# Mutating an antibody Fv against a molybdopterin synthase subunit

The target is the molybdopterin synthase sulfur carrier subunit from Nitrospirota.

Target sequence: MAQVKLFGMLKTLVAGVNILDMPLADGAQVKDLVDALYVQYPTLGELLRQKKVVVSVNQEIAHWETTLAESDEIALLPPFAGGA

Starting Fv, numbered sequentially along each chain: VH: QVQLQQSDAELVKPGASVKISCKASGYDFDYIRMHWVKQKPEQGLEWIGYIDTSSGGTKYNEKFKGKATLTADKSSSTAYMQLNSLTSEDSAVYFCKMGLAGYWGQGTTLTVSS VL: DIVMTQSQKFMSTSLGNRVSVTCKASQNVGALLAWFQQKPGQSPKTLIYSASKRVSGVPDRFTGSGSGTDFTLTINNVQSEDLAEYFCQQTKSSPYTFGGGTKLEIK

Backbone model:
């Protein structure tokens, strides 16, 4: 299970949860994570698909094609980094 | 809302080829991994493959290599599946599907009749 | 290829009952298992992703459970609109194979 950390107002889109546990398929990419989030949390997923939420992998901004591992530090950041 | 609209049913002869389309709306097409699935009447579902619309990169189920060719056209927000050398075993309903957990198209019925 | 087996091809029940549809993977797929509902004449609809995560808008009477090789879709308080075929799919590694389906009839 990969842990996806949510920051700022994004927590309200997932009922206040700070961390989501997400299983990763073999060769999973950021786009696969976004698709899974969309089906469970449509508002969060839509913001991700519109690039209004930043995906960070190991403290670097990630692309849709960035490959994920379960040991990666994955974070979802609101569009205003200081929006805490 | 995200919608996947597939092309109309096809009736074709053995040996022909067909190209099934899947037009996406309500989402940025550049970020879709489009999957294709085969369903025969009274049978289960088979995963055919996917195309990443951003890169054009594909992955195929080995059973469908040489049978299916997946392409995408960003300008029309449309993914395509071409099926070659058709036989009666290719008669099925074919679905496009956004991601592994996403939305399904309405299906395209292909009938290969001698 | 990972073989997905749904041993029950047909099940019959009455309104309000609880039913369980089972799915077994030939290899460990972790929690990477989805459930689909297909009503007659319609395309499939995703119910459950990641073994237990309900897709938004799916009634809470649908629950998914299991991990590894053994998975269950449970339908509590069965309603008439639940007349459908139910498929599992492993989403761990390509080819992303499906179970053979379980047709639910409601008396």

All structures and binding effects here are computed, and only experiments could confirm them.

## VL K53T

With VL K53T applied, binding is predicted to weaken, so the starting design remains the incumbent, the best so far. VL Lys53, in CDR-L2, hydrogen-bonds to the backbone of target Asp21 and lies against target Gln40. Threonine is probably too short to do the same, but the mutant has no reliable pose to inspect.

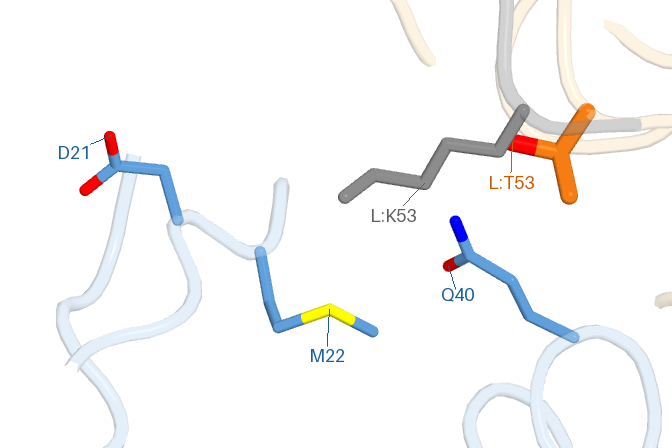
VL K53T beside target Asp21, Met22 and Gln40, with the old side chain gray, the new one orange and target residues blue. In every panel, a dashed line is a polar contact in that particular model; the text follows the consensus of the predictions, so the two can differ.

## VH R33I

Between VH R33I and the incumbent, predicted binding favors the incumbent. VH Arg33, in CDR-H1, forms a salt bridge with target Asp32 and a hydrogen bond with target Gln29, while touching the like-charged target Lys31. The mutant cannot be placed with confidence. Isoleucine makes neither polar interaction, which likely outweighs any relief from repulsion.

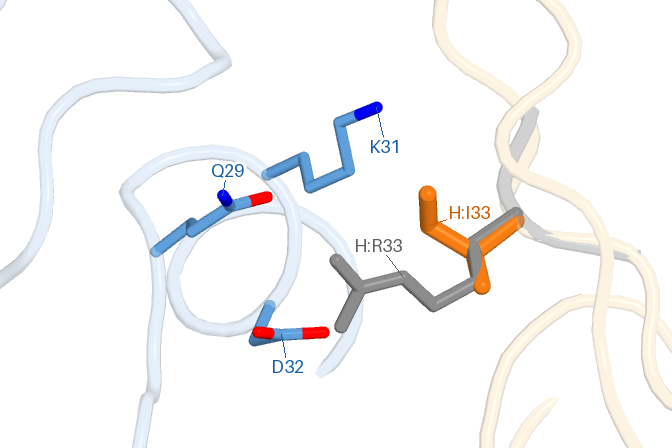
VH R33I laid onto the incumbent's pose, with target Gln29, Lys31 and Asp32.

## VL Y49I

By the model's reckoning, VL Y49I binds far more strongly, and it becomes the incumbent. The framework tyrosine touches target Ala36, whereas isoleucine also reaches Val39 and Gln40 on that target helix. A compact, branched side chain seems to fit this surface better than a flat ring. Elsewhere, the backbone of VH Tyr31 gains a hydrogen bond to target Arg49.

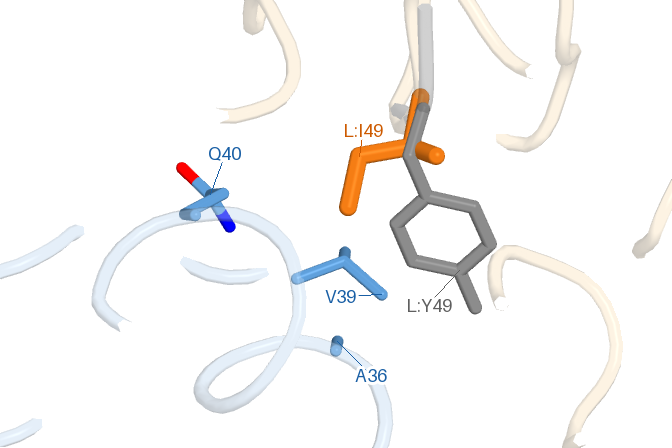
VL Y49I with target Ala36, Val39 and Gln40.

## VL S93D

Against the incumbent, VL S93D is expected to lose on binding, and it is dropped. VL Ser93, in CDR-L3, rests against target Asp26. Aspartate puts a negative charge next to that carboxylate, making repulsion the likely cause. The backbone hydrogen bond from VH Tyr31 to target Arg49 also disappears.

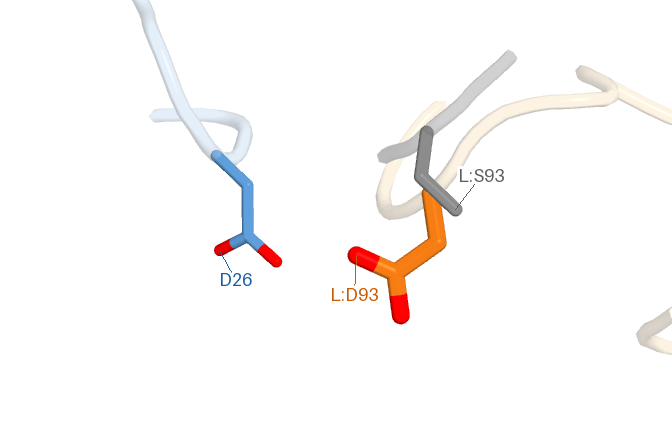
VL S93D with target Asp26.

## VL L32F

With VL L32F applied, predicted binding falls sharply, and the incumbent stays. VL Leu32, in CDR-L1, nestles against the target loop at Pro23, Leu24 and Ala25. Phenylalanine is also hydrophobic, but its rigid ring may be too bulky here. Without a trustworthy pose, crowding remains a guess.

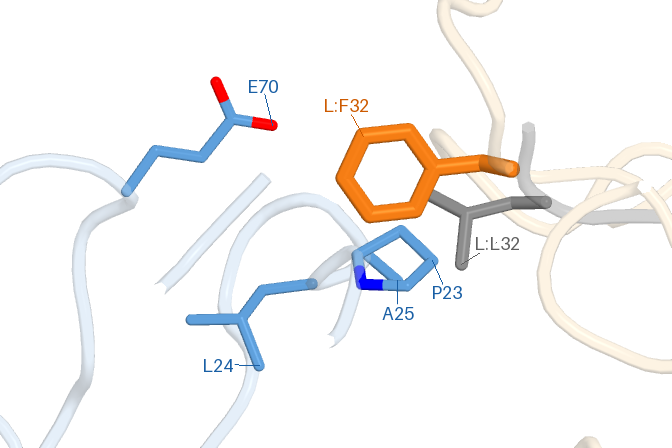
VL L32F with target Pro23, Leu24, Ala25 and Glu70.

## VL L32N

Between VL L32N and the incumbent, the predicted binding advantage goes to the mutant, which takes over. Asparagine keeps leucine's contact with target Pro23 and hydrogen-bonds to the backbone of target Leu24 and Ala25. Loops often expose backbone groups that an amide can satisfy and leucine or phenylalanine cannot, which plausibly explains the gain. It comes despite the loss of the VH Tyr31 backbone bond to target Arg49.

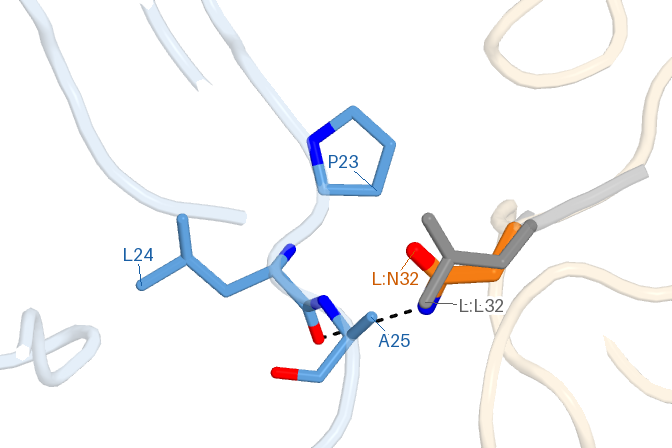
VL L32N with target Pro23, Leu24 and Ala25.

## VL A31K

The model rates VL A31K about as good a binder as the incumbent, so alanine stays. This CDR-L1 position touches target Pro23 either way, and lysine also reaches target Met1. Contact between a flexible side chain and a chain terminus may be worth little.

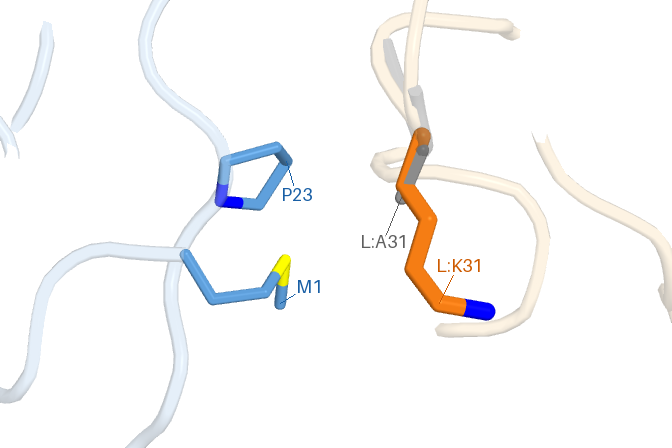
VL A31K with target Met1 and Pro23.

## VH D28G + VH Y31F + VL S50W

Against the incumbent, VH D28G + VH Y31F + VL S50W is expected to win on binding, and all three mutations carry forward. In CDR-H1, VH Asp28 only grazes target Arg49, and glycine makes no lasting contact. VH Tyr31 lies against target Trp64, while phenylalanine meets both Trp64 and Lys51. In CDR-L2, VL Ser50 touches target Pro23, and tryptophan extends that contact to Met22 and Ala36.

Elsewhere, VL Asn32 trades its hydrogen bond to target Ala25 for simple contact, and VL Lys92 loses its close packing with target Asp26. Burying more nonpolar surface under tryptophan is an attractive explanation, but no mutation can be credited individually.

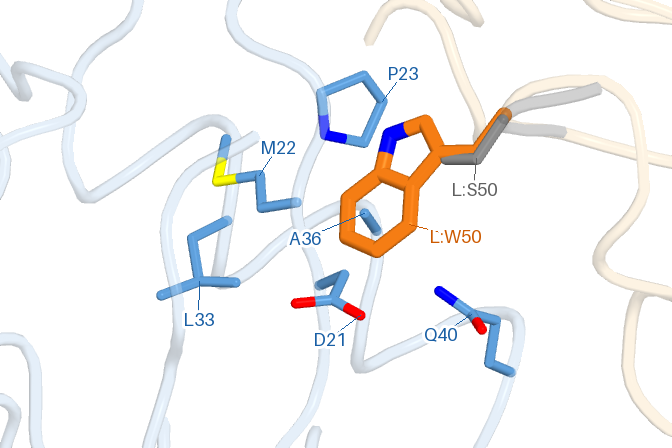
VL S50W with target Asp21, Met22, Pro23, Leu33, Ala36 and Gln40.

## VL V55L

With VL V55L applied, modelled binding is reduced, so valine stays. Both side chains at this CDR-L2 position touch target Val39, and VL Asn32 even regains its hydrogen bond to the backbone of target Ala25. The contacts do not explain the loss.

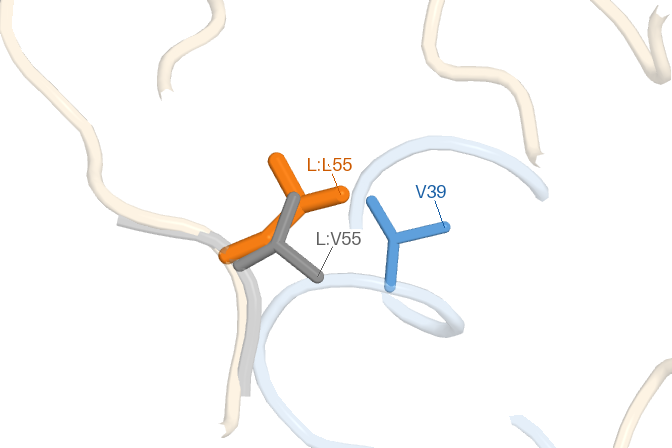
VL V55L with target Val39.

## VH G99Y

VH G99Y versus the incumbent is roughly a tie in predicted binding, and glycine is kept. VH Gly99, in CDR-H3, just brushes target Asp35, and tyrosine finds no steady partner. The ring apparently has room but nothing useful to do.

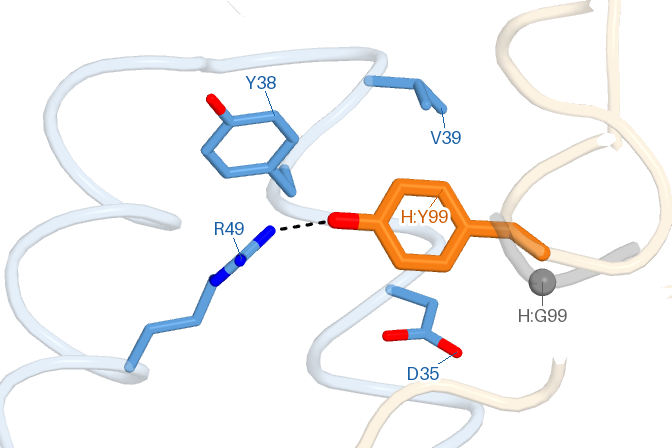
VH G99Y with target Asp35, Tyr38, Val39 and Arg49.

## VH F31L

By the model's reckoning, VH F31L binds about as well as the incumbent, which stays. Leucine keeps the contact with target Trp64 and exchanges target Lys51 for Arg49, while VL Asn32 recovers its bond to the target Ala25 backbone. An aromatic ring seems unnecessary here.

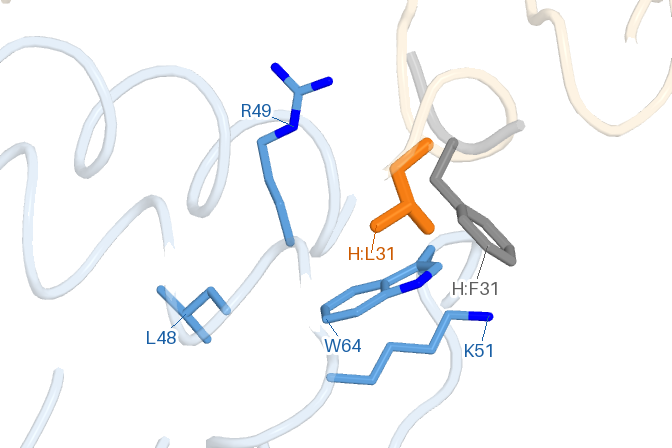
VH F31L with target Leu48, Arg49, Lys51 and Trp64.

## VH F31I + VH Y103A + VL I49R

Against the incumbent, VH F31I + VH Y103A + VL I49R is predicted to lose heavily on binding, and it is discarded. In the incumbent, VH Phe31 meets target Lys51 and Trp64, VH Tyr103 in CDR-H3 meets target Tyr38, and VL Ile49 meets target Ala36 and Gln40. The mutant yields no dependable pose. A long, charged arginine may suit the patch around target Ala36 poorly, but the three effects cannot be separated.

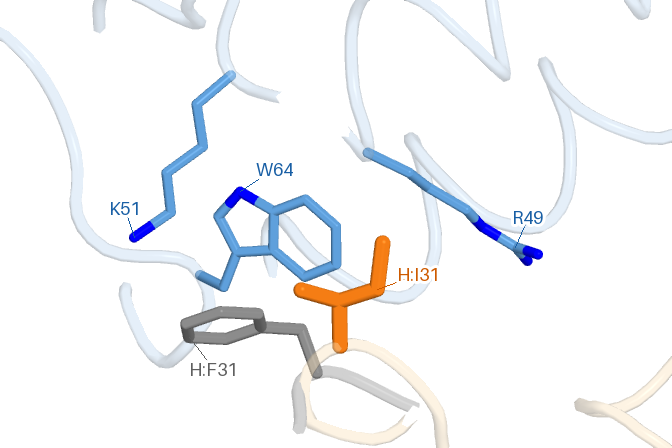
VH F31I laid onto the incumbent's pose, with target Arg49, Lys51 and Trp64.

## VL S56P

With VL S56P applied, computed binding drops steeply, and serine stays. VL Ser56, in CDR-L2, touches target Pro42 and shares a backbone-to-backbone hydrogen bond with target Val39. Proline touches target Gln40 and Pro42, but it has no backbone NH, and that bond vanishes.

The change also spreads. VL Asn32, Ile49 and Lys53 lose contact with target Ala25, Ala36 and Gln40, respectively. VH Met98 now meets target Tyr38, VL Lys92 presses against target Asp26, and the VL Arg54 backbone bonds to target Gln40, but these gains apparently cannot compensate.

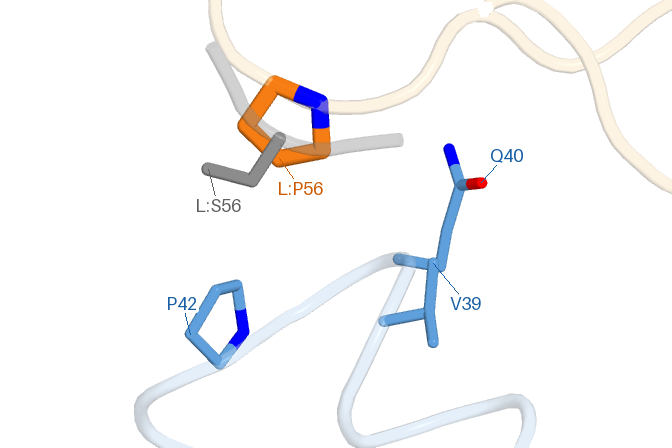
VL S56P with target Val39, Gln40 and Pro42.

## VH Y103A

VH Y103A and the incumbent come out about even in predicted binding, so tyrosine is retained. Alanine gives up the contact with target Tyr38, while VL Asn32 regains its bond to the target Ala25 backbone. Since this mutation is tolerated alone, the heavy loss in the triple mutant containing it probably stems from VH F31I, VL I49R or the combination.

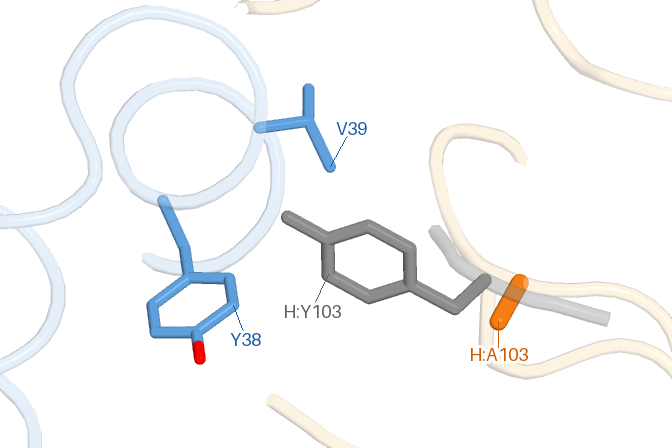
VH Y103A with target Tyr38 and Val39.

## VH R33K

By the model's reckoning, VH R33K is a far weaker binder than the incumbent, and arginine stays. Lysine preserves the charge, yet no convincing pose emerges. Arginine's broad guanidinium group engages target Gln29 and Asp32 together, which lysine's single amine may not manage. Taken with VH R33I, this suggests that the site needs arginine's hydrogen-bonding geometry.

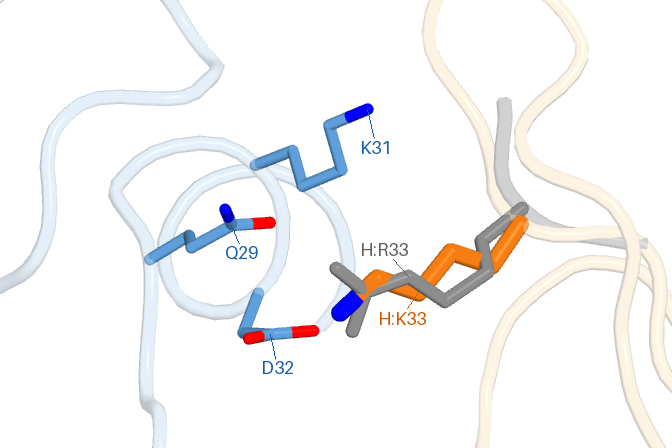
VH R33K laid onto the incumbent's pose, with target Gln29, Lys31 and Asp32.

## VL S56K

Against the incumbent, VL S56K is expected to roughly tie on binding, and it is not adopted. Like serine, lysine keeps the backbone bond with target Val39 and the contact with target Pro42. The contrast with proline suggests that the backbone matters more here than the side chain.

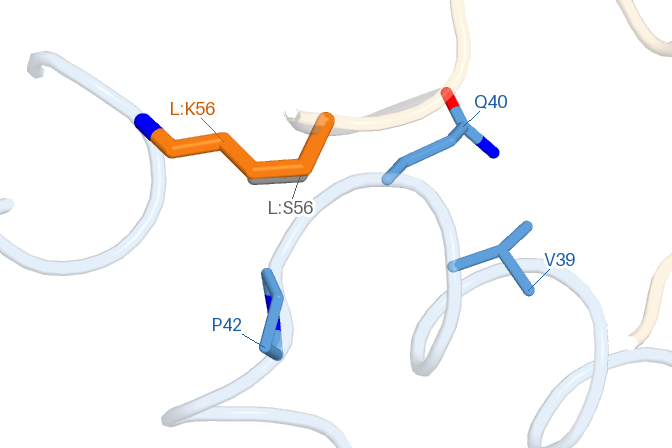
VL S56K with target Val39, Gln40 and Pro42.

## The final design and what the target wants

The best design carries VH D28G + VH Y31F + VL L32N + VL Y49I + VL S50W. It is predicted to bind far better than the starting Fv, with a confidently modelled interface.

Final sequence: VH: QVQLQQSDAELVKPGASVKISCKASGYGFDFIRMHWVKQKPEQGLEWIGYIDTSSGGTKYNEKFKGKATLTADKSSSTAYMQLNSLTSEDSAVYFCKMGLAGYWGQGTTLTVSS VL: DIVMTQSQKFMSTSLGNRVSVTCKASQNVGANLAWFQQKPGQSPKTLIIWASKRVSGVPDRFTGSGSGTDFTLTINNVQSEDLAEYFCQQTKSSPYTFGGGTKLEIK

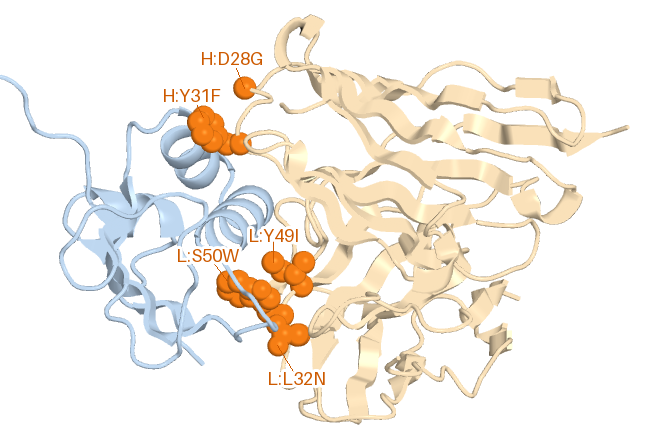
The final complex, with the target pale blue, the binder pale orange and side chains that differ from the start as orange spheres.

On VH, the predictions favor arginine at position 33, facing target Gln29 and Asp32, and a hydrophobic residue such as phenylalanine or leucine at 31, against target Trp64. VH Asp52 and Ser54 add polar contacts with target Lys31 and Glu65, though neither is tested.

On VL, they favor compact, branched Ile49 and Val55 against the target helix, and Asn32 to bond with the target loop's backbone. VL Trp50 covers target Met22, Pro23 and Ala36, though its support comes only from a combined mutant. VL position 53 prefers lysine to threonine beside target Gln40, and VL position 56 appears to need a backbone that can bond to target Val39. VL Lys92, also untested, pairs with target Asp26.

The predictions argue against replacing VH Arg33, even with lysine. On VL, they disfavor phenylalanine at 32, leucine at 55, proline at 56 and a negative charge at 93. Extra bulk at VL 31 or VH 99 brings no predicted benefit.